# Tuning a helical minibinder against a Steinernema neddylation protein

The target is the Defective in cullin neddylation protein of the nematode Steinernema, or possibly one domain of it. Its site combines helices and loops, with nonpolar side chains set among amides and acids.

Target sequence: MVVQGNKQQNSYFNKYSGRKDDNADGSKIGPNGVQAMLEDLKLDVTDRRVLILCALTNAETQCEFTYDELVGMMQENKLNTMTDLKKFLDSYNSEMDRDTDAFNKVYKFTFGYSRMLNSRNLTIEHAVQCWQALITKNYSLYPRWIDFVQNAKTRPRGITRDVWNMLPDLLSTTKTLADYDELGSWPSTFDDFIEYAREQAQ

Starting 85-residue binder: MKEKEKKLRSAKFAILYFYFFIENRVAIIKEQAKKIKKQINKLKTKEDVEEIKKSVKKFNQNIDALEALIKLLIKHLEKAEEILK

Folding the sequences together gives this model.
């Protein structure tokens, strides 16, 4: 069934979708429209709430929202105005730090959304940037993980979906290097990480 | 000053985001070009011509989106330049 918003939802979408600087035909919001929308929401492009918006709309393409994506999400959540949308994003952002399911929805979405169209993996540089946006908790091993993926000789060439999906579990359950469950069902990348971090601690 | 270093890190963060958006859009454009080539190779009817025209329109829209992303990257580079003054 085709998504059909109410007057307020359509007015909000149309504010950004017809821009000449995006060569838009009105069916979607392009990069300049997205920038204007984020400016009105008072969100920098690097803000975690931008990833929340992308995840909840199930956005297919970076810096782009189709009518069905944005208006469909607004309908599902009974959001009619920019103010409604901002409150919803703020509330979800706060909830992510307390609710594992809310966090996992946005976190797991980000892998597929951020990876290159023709690649199975995220590049290290892109993964690090996404982790900077997504992870707000002070995991004791997080700085060592970032050092590992950037600098270790045993660092992976890219981040697999498996490594991406399991990293929060690793960080939340492994407070010190001694806490690492070597018998766990972890990707081998985590074994390499722990070995590297133990060597750096000497 | 720590404030200048924070502003530069934030600007660099945004610059890297737009760099990645550009890379992804280039990949999309490449795939669209492959699709158009396949459509041309199977061209037999007026309906086929119309489908190719639609694909070329989408291709052109993505070219314009790429240009927009490049301009946004430049805008953020200019912000970094101002911070470094």
């Amino acid at each position: 069934m085709v998504v059909q918003g109410n007057k307020q939802q359509n007015s909000y979408f149309n504010k950004y979708s017809g821009r000449k600087d995006d060569n838009a035909d009105g069916s979607k919001i392009g990069p300049n429209g997205v920038q204007a929308m984020l400016e009105d929401l008072k969100l920098d492009v690097t803000d975690r709430r931008v990833l929340i918006l992308c995840a909840l709309t199930n956005a297919e393409t970076q810096c782009e929202f189709t009518y069905d994506e944005l208006v469909g999400m607004m309908q599902e959540n009974k959001l009619n105005t920019m103010t409604d949308l901002k409150k919803f994003l703020d509330s979800y952002n706060s909830e992510m730090d307390r609710d594992t399911d809310a966090f996992n929805k946005v976190y797991k979405f980000t892998f597929g959304y951020s990876r290159m169209l023709n690649s199975r993996n995220l590049t290290i540089e892109h993964a690090v940037q996404c982790w900077q946006a997504l992870i707000t908790k002070n995991y004791s091993l997080y700085p060592r993980w970032i050092d590992f993926v950037q600098n270790a000789k045993t660092r992976p060439r890219g981040i697999t979906r498996d490594v991406w999906n399991m990293l929060p579990d690793l960080l939340s359950t492994t407070k010190t290097l001694a806490d690492y469950d070597e018998l766990g069902s972890w990707p081998s990348t985590f074994d390499d990480f722990i070995e590297y971090a133990r060597e750096q601690a000497q | 000053m720590k404030e200048k270093e924070k502003k530069l890190r934030s600007a660099k963060f945004a610059i890297l985001y737009f760099y990645f958006f550009i890379e992804n859009r280039v990949a999309i454009i490449k795939e669209q070009a492959k699709k158009i080539k396949k459509q041309i190779n199977k061209l037999k009817t007026k309906e086929d011509v119309e489908e190719i025209k639609k694909s070329v329109k989408k291709f052109n829209q993505n070219i314009d989106a790429l240009e927009a992303l490049i301009k946004l990257l430049i805008k953020h580079l200019e912000k970094a330049e101002e911070i470094l003054k």

Every structure here is a computer model, and every outcome is predicted from those models rather than measured.

The binder's first helix lies along target V45, T46, Q62 to E64, M116, L117 and E125 to Q132. Its second helix faces target N23, D25, P31 and Q35. Mutated positions always belong to the binder, and each design is compared with the parent, the best design so far.

## The middle of the first helix and its neighbours

The first design changes F to Y at position 20, N to Q at position 24 and I to S at position 63. F20 rests against target E125, H126 and Q129, N24 meets target Q62, and I63 has no lasting contact. The predicted effect on binding is essentially none. Y20 loses E125, while Q24 hydrogen-bonds to the backbone of target Q62 and Y113. Salt bridges from binder K57 and K75 disappear, so gains and losses may cancel.

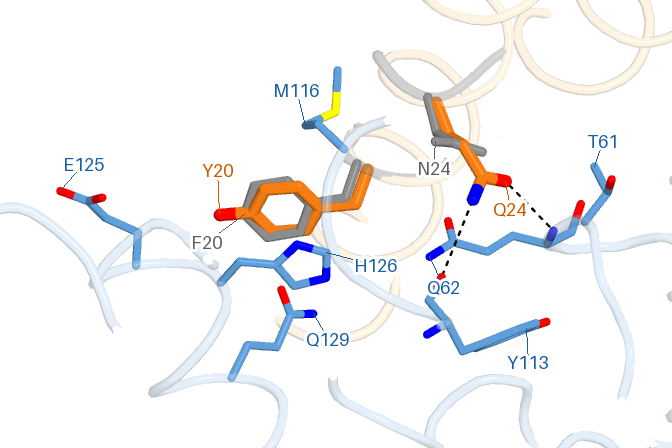
F to Y at position 20 and N to Q at position 24 near target Q62, Y113, H126 and Q129, with old side chains gray, new ones orange and target residues blue. The close-ups each come from a single predicted structure, whose polar contacts are dashed; the text goes by what most predictions agree on, which may be fewer bonds.

Next come F to M at position 13 and F to L at position 20. F13 lies against target T46, Q129 and Q132, and F20 against E125, H126 and Q129. This binder is predicted to match the parent. M13 keeps only T46 and L20 releases Q129, but binder L16 picks up Q129 and binder I28 reaches target L117. Neither ring seems essential.

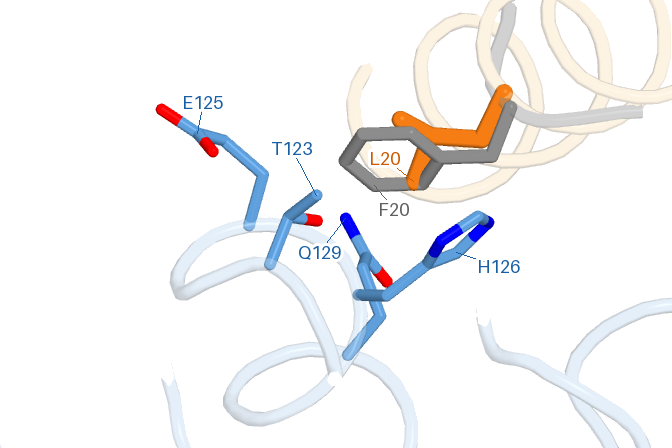
F to L at position 20 beside target E125, H126 and Q129.

Another design makes R to E at position 25, A to G at position 65 and A to Q at position 68. R25 hydrogen-bonds to the target Q62 backbone and forms a salt bridge with target E64, while both alanines touch target P31. Predicted engagement with the target falls sharply. The model cannot place this binder reliably, so no new contacts can be read. Plausibly E25 repels E64, glycine loosens the helix, or glutamine crowds P31.

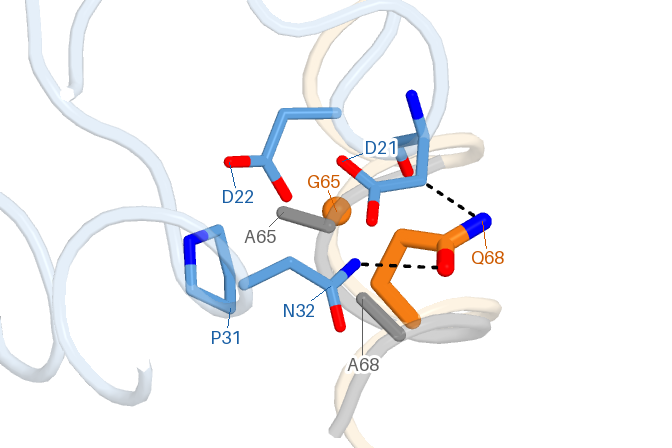
A to Q at position 68 and A to G at position 65 near target P31 and N32.

Now F becomes L at position 21, A becomes K at position 27 and E becomes V at position 31. F21 spans target V45, Q62 and C63, A27 grazes target M116 and L117, and E31 touches L117. In the model, this looks like a worse binder than the parent. K27 leans on M116 and L117, and V31 keeps L117. However, L21 misses V45, and binder Y17 loses target T46 and Q129. Leucine may fill this patch less well than the broad ring.

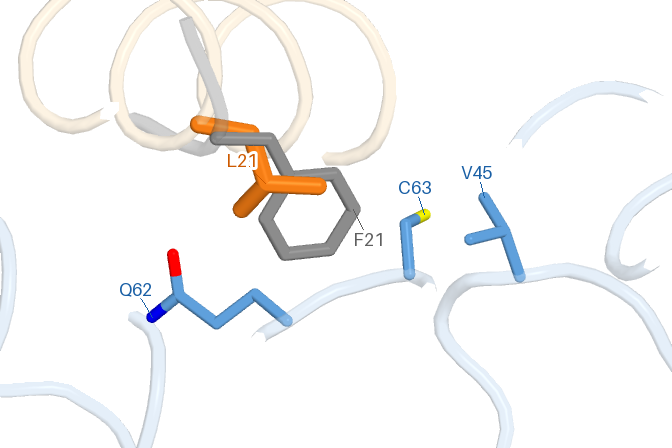
F to L at position 21 beside target V45, Q62 and C63.

The following mutations are F to L at position 20, A to I at position 65 and K to H at position 75. F20 covers target E125, H126 and Q129, A65 meets target P31, and K75 pairs with target E39. The predicted direction for binding is downward. L20 keeps only H126, H75 finds no stable partner, and binder K57 and Q61 release target D25. I65 still touches P31, but its bulk may displace the second helix.

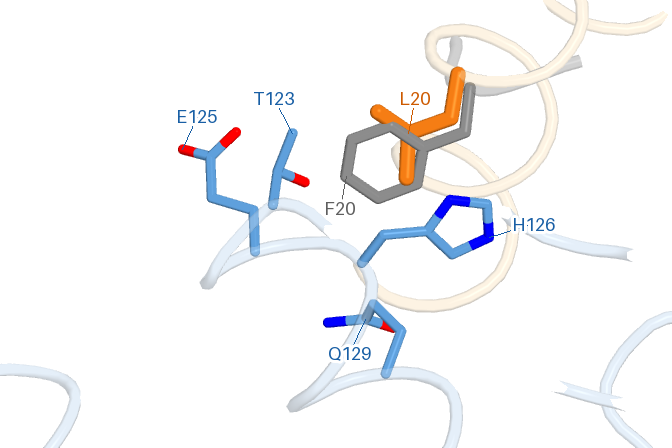
F to L at position 20 near target T123, E125, H126 and Q129.

The next design has A to V at position 14 and N to P at position 24. A14 only brushes target V45 and T46, and N24 contacts target Q62. This binder is expected to underperform the parent. V14 remains peripheral, and P24 touches target Q62 and M116. Proline lacks the backbone NH that a helix needs, so it may distort this one, and binder F13 does lose its backbone hydrogen bond to target Q129.

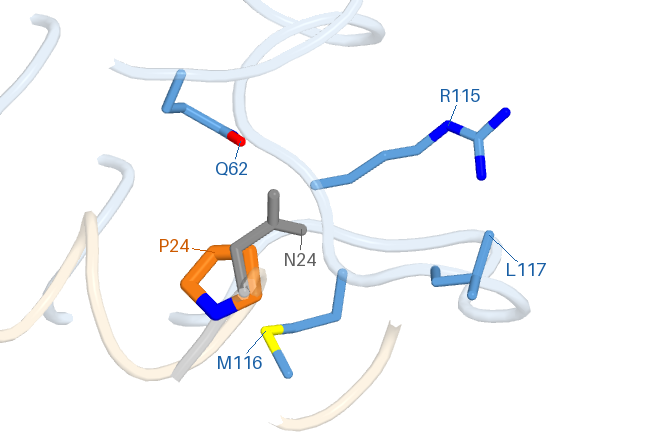
N to P at position 24 beside target Q62, M116 and L117.

## Along the first helix, from target T46 to L117

Here the mutations are F to R at position 13 and A to L at position 27. F13 lies against target T46, Q129 and Q132, while A27 hardly reaches target M116 and L117. Predicted engagement strengthens, and this design becomes the parent. R13 hydrogen-bonds to all of the old ring's partners, and L27 settles against target M116, L117 and N118. Arginine probably suits the hydroxyl and amides around it, and leucine the nonpolar patch, though their contributions cannot be separated.

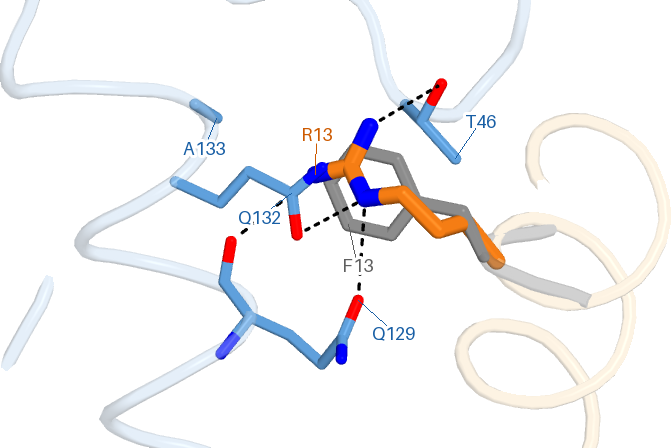
F to R at position 13 among target T46, Q129, Q132 and A133.

Onto that parent go Y to V at position 17, F to L at position 21 and L to Q at position 69. Y17 contacts target V45, T46 and Q129, F21 target V45, Q62 and C63, and L69 target P31 and C63. The variant is modelled as a weaker binder. V17 loses T46, L21 again misses V45, and binder R13 sheds hydrogen bonds. Q69 keeps its neighbours but brings an amide to a largely nonpolar spot. Reduced hydrophobic coverage is a plausible cause.

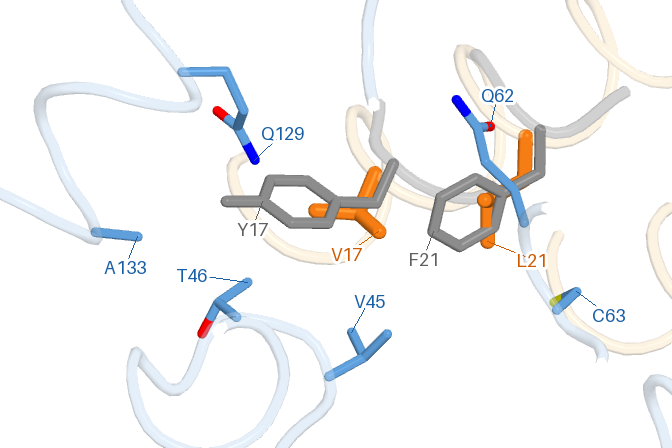
Y to V at position 17 and F to L at position 21 near target V45, T46, C63 and Q129.

Next are F to L at position 20, F to K at position 21 and E to R at position 23. F20 now touches target M116 as well as E125, H126 and Q129, F21 spans target V45, Q62 and C63, and E23 meets M116. Predicted binding moves downward. L20 releases Q129 and R23 keeps M116. K21 hydrogen-bonds to Q62 and H126 but leaves V45, and binder R13 again loses hydrogen bonds. A charged chain seems a poor substitute for the ring at position 21.

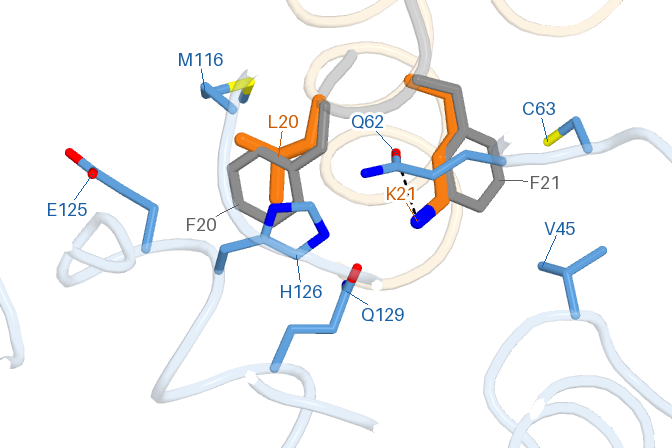
F to L at position 20 and F to K at position 21 near target V45, Q62, C63 and H126.

## Both helices, from target P31 to H126

This design combines F to L at position 20, D to A at position 64 and L to F at position 72. F20 contacts target M116, E125, H126 and Q129, D64 hydrogen-bonds to target N23, and L72 rests on target P31 and Q35. It is predicted to outperform the parent, and it takes over that role with all three mutations. L20 gives up Q129, A64 nestles against target D22 and N23, and F72 adds target N32. Binder N60 and Q61 gain hydrogen bonds to N23. Removing an acid near the target's aspartates may let the second helix settle, helped by the wider ring at position 72.

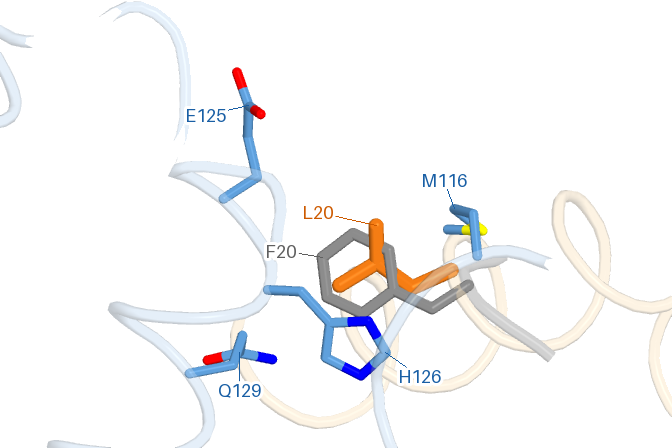
F to L at position 20 beside target M116, E125, H126 and Q129.

Then come Y to I at position 17, L to I at position 20 and E to I at position 31. Y17 touches target V45, T46 and Q129, L20 target M116, E125 and H126, and E31 target L117. Computed engagement holds about steady. I17 loses Q129, I20 loses E125 and I31 has no consistent contact. Binder R13 rearranges its hydrogen bonds and binder L16 reaches E125, perhaps compensating. Binder F21 also slips off V45, so that contact alone seems dispensable.

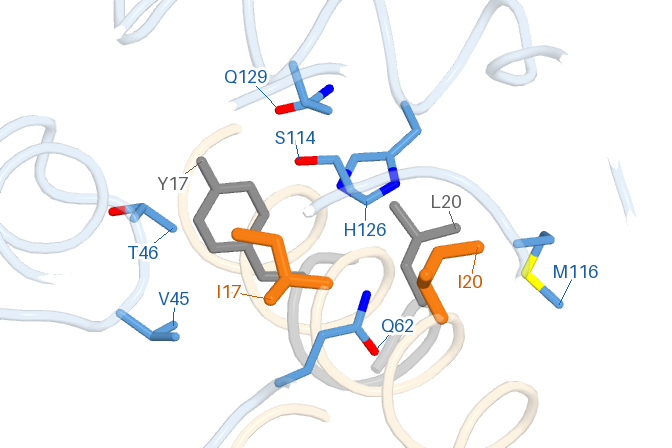
L to I at position 20 and Y to I at position 17 near target V45, T46, M116 and H126.

Another design carries L to Y at position 20, I to F at position 28 and F to W at position 72. L20 meets target M116, E125 and H126, I28 skims target T61 and L117, and F72 covers target P31, N32 and Q35. It looks like a poorer binder than the parent in the model. Y20 adds a hydrogen bond to the H126 backbone, and F28 leans on L117. W72 leaves P31 and N32 for target V34, L38 and V45, while binder Q61 releases target D25. Tryptophan may be too large for the original seat.

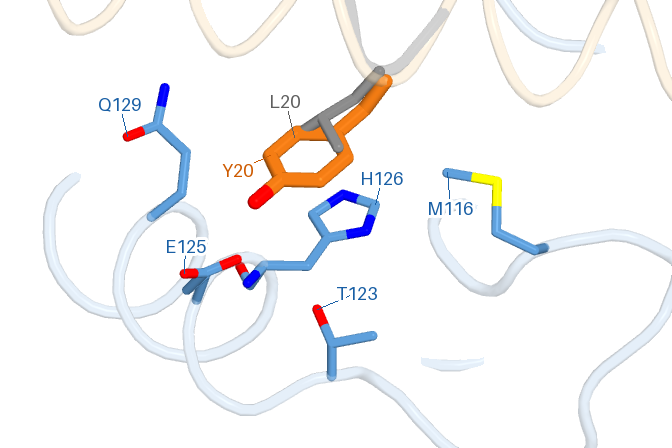
L to Y at position 20 beside target M116, E125, H126 and Q129.

## The polar rim and the flanking contacts

The next pair is R to S at position 13 and R to F at position 25. R13 hydrogen-bonds to target T46, Q132 and the Q129 backbone, and R25 engages the target Q62 backbone and E64. The predicted trend in binding is downward. S13 bonds only to Q129, and F25 makes just glancing contact with target T61 and Q62. Serine probably lacks the reach, and phenylalanine cannot replace a salt bridge.

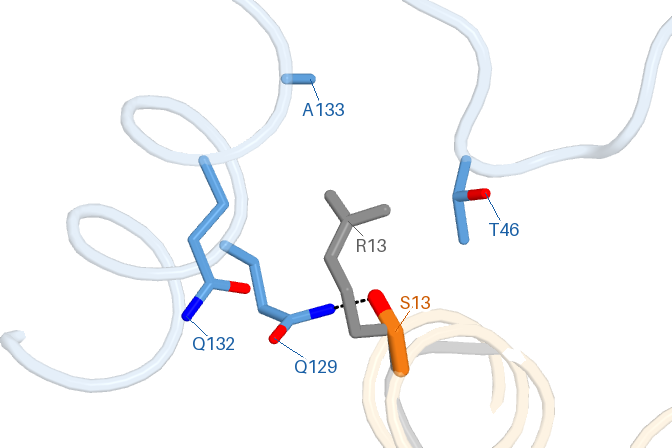
R to S at position 13 near target T46, Q129 and Q132.

Now N becomes P at position 24 and F becomes V at position 72. N24 touches target M116 and hydrogen-bonds to the target L117 backbone, while F72 covers target P31, N32 and Q35. This binder is predicted to fall far short of the parent. P24 loses the hydrogen bond, and V72 reaches only Q35. A distorted first helix and an underfilled contact on the second may compound each other.

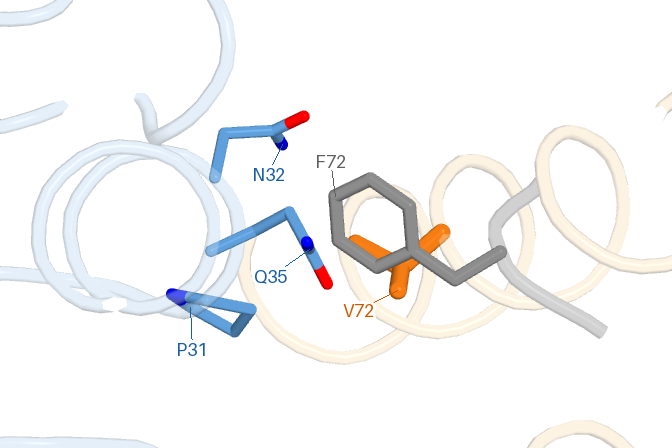
F to V at position 72 near target P31, N32 and Q35.

A further design makes S to Q at position 10 and L to T at position 16. S10 has no regular partner, and L16 lies against target Q129. Engagement is expected to stay about level, so the parent is retained. Q10 hydrogen-bonds to target D44 and T46, and T16 keeps Q129. The contacts do not explain why the added bonds bring no predicted gain.

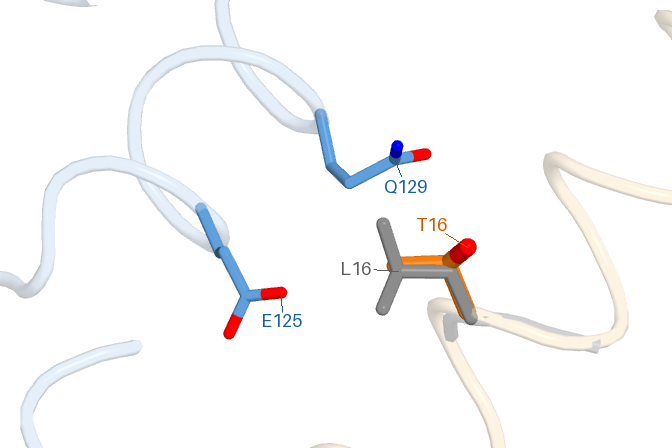
L to T at position 16 beside target E125 and Q129.

## The whole interface

The best design carries R13, L20, L27, A64 and F72. It is predicted to bind better than the start, with a confidently modelled interface.

Final sequence: MKEKEKKLRSAKRAILYFYLFIENRVLIIKEQAKKIKKQINKLKTKEDVEEIKKSVKKFNQNIAALEALIKFLIKHLEKAEEILK

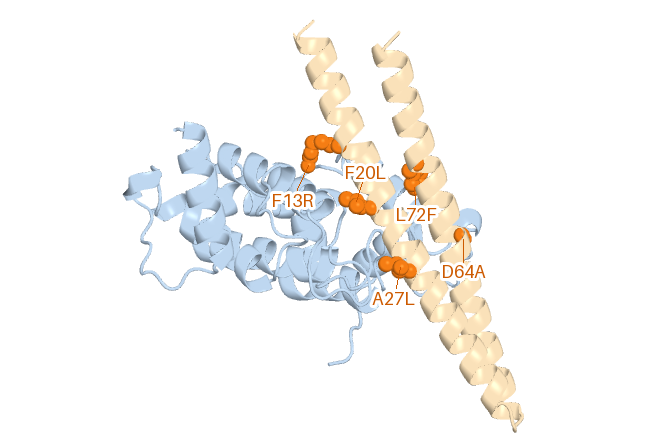
The final complex, with the target pale blue, the binder pale orange and side chains that differ from the start as orange spheres.

Because mutations always arrive in groups, preferences at single positions are inferences. On the first helix, the predictions favor a long hydrogen-bonding arginine at position 13 for target T46, Q129 and Q132, and another at position 25 for target Q62 and E64. They favor phenylalanine at position 21 over target V45, Q62 and C63, and leucine at position 27 against target M116 and L117. Positions 17 and 20 appear to accept either an aromatic or a sizeable aliphatic side chain.

On the second helix, they favor alanine at position 64 beside target D22 and N23, and alanine at 65, leucine at 69 and phenylalanine at 72 around target P31. They weigh against proline at position 24, leucine or lysine at 21, serine at 13, loss of the positive charge at 25, and a side chain as small as valine or as large as tryptophan at 72.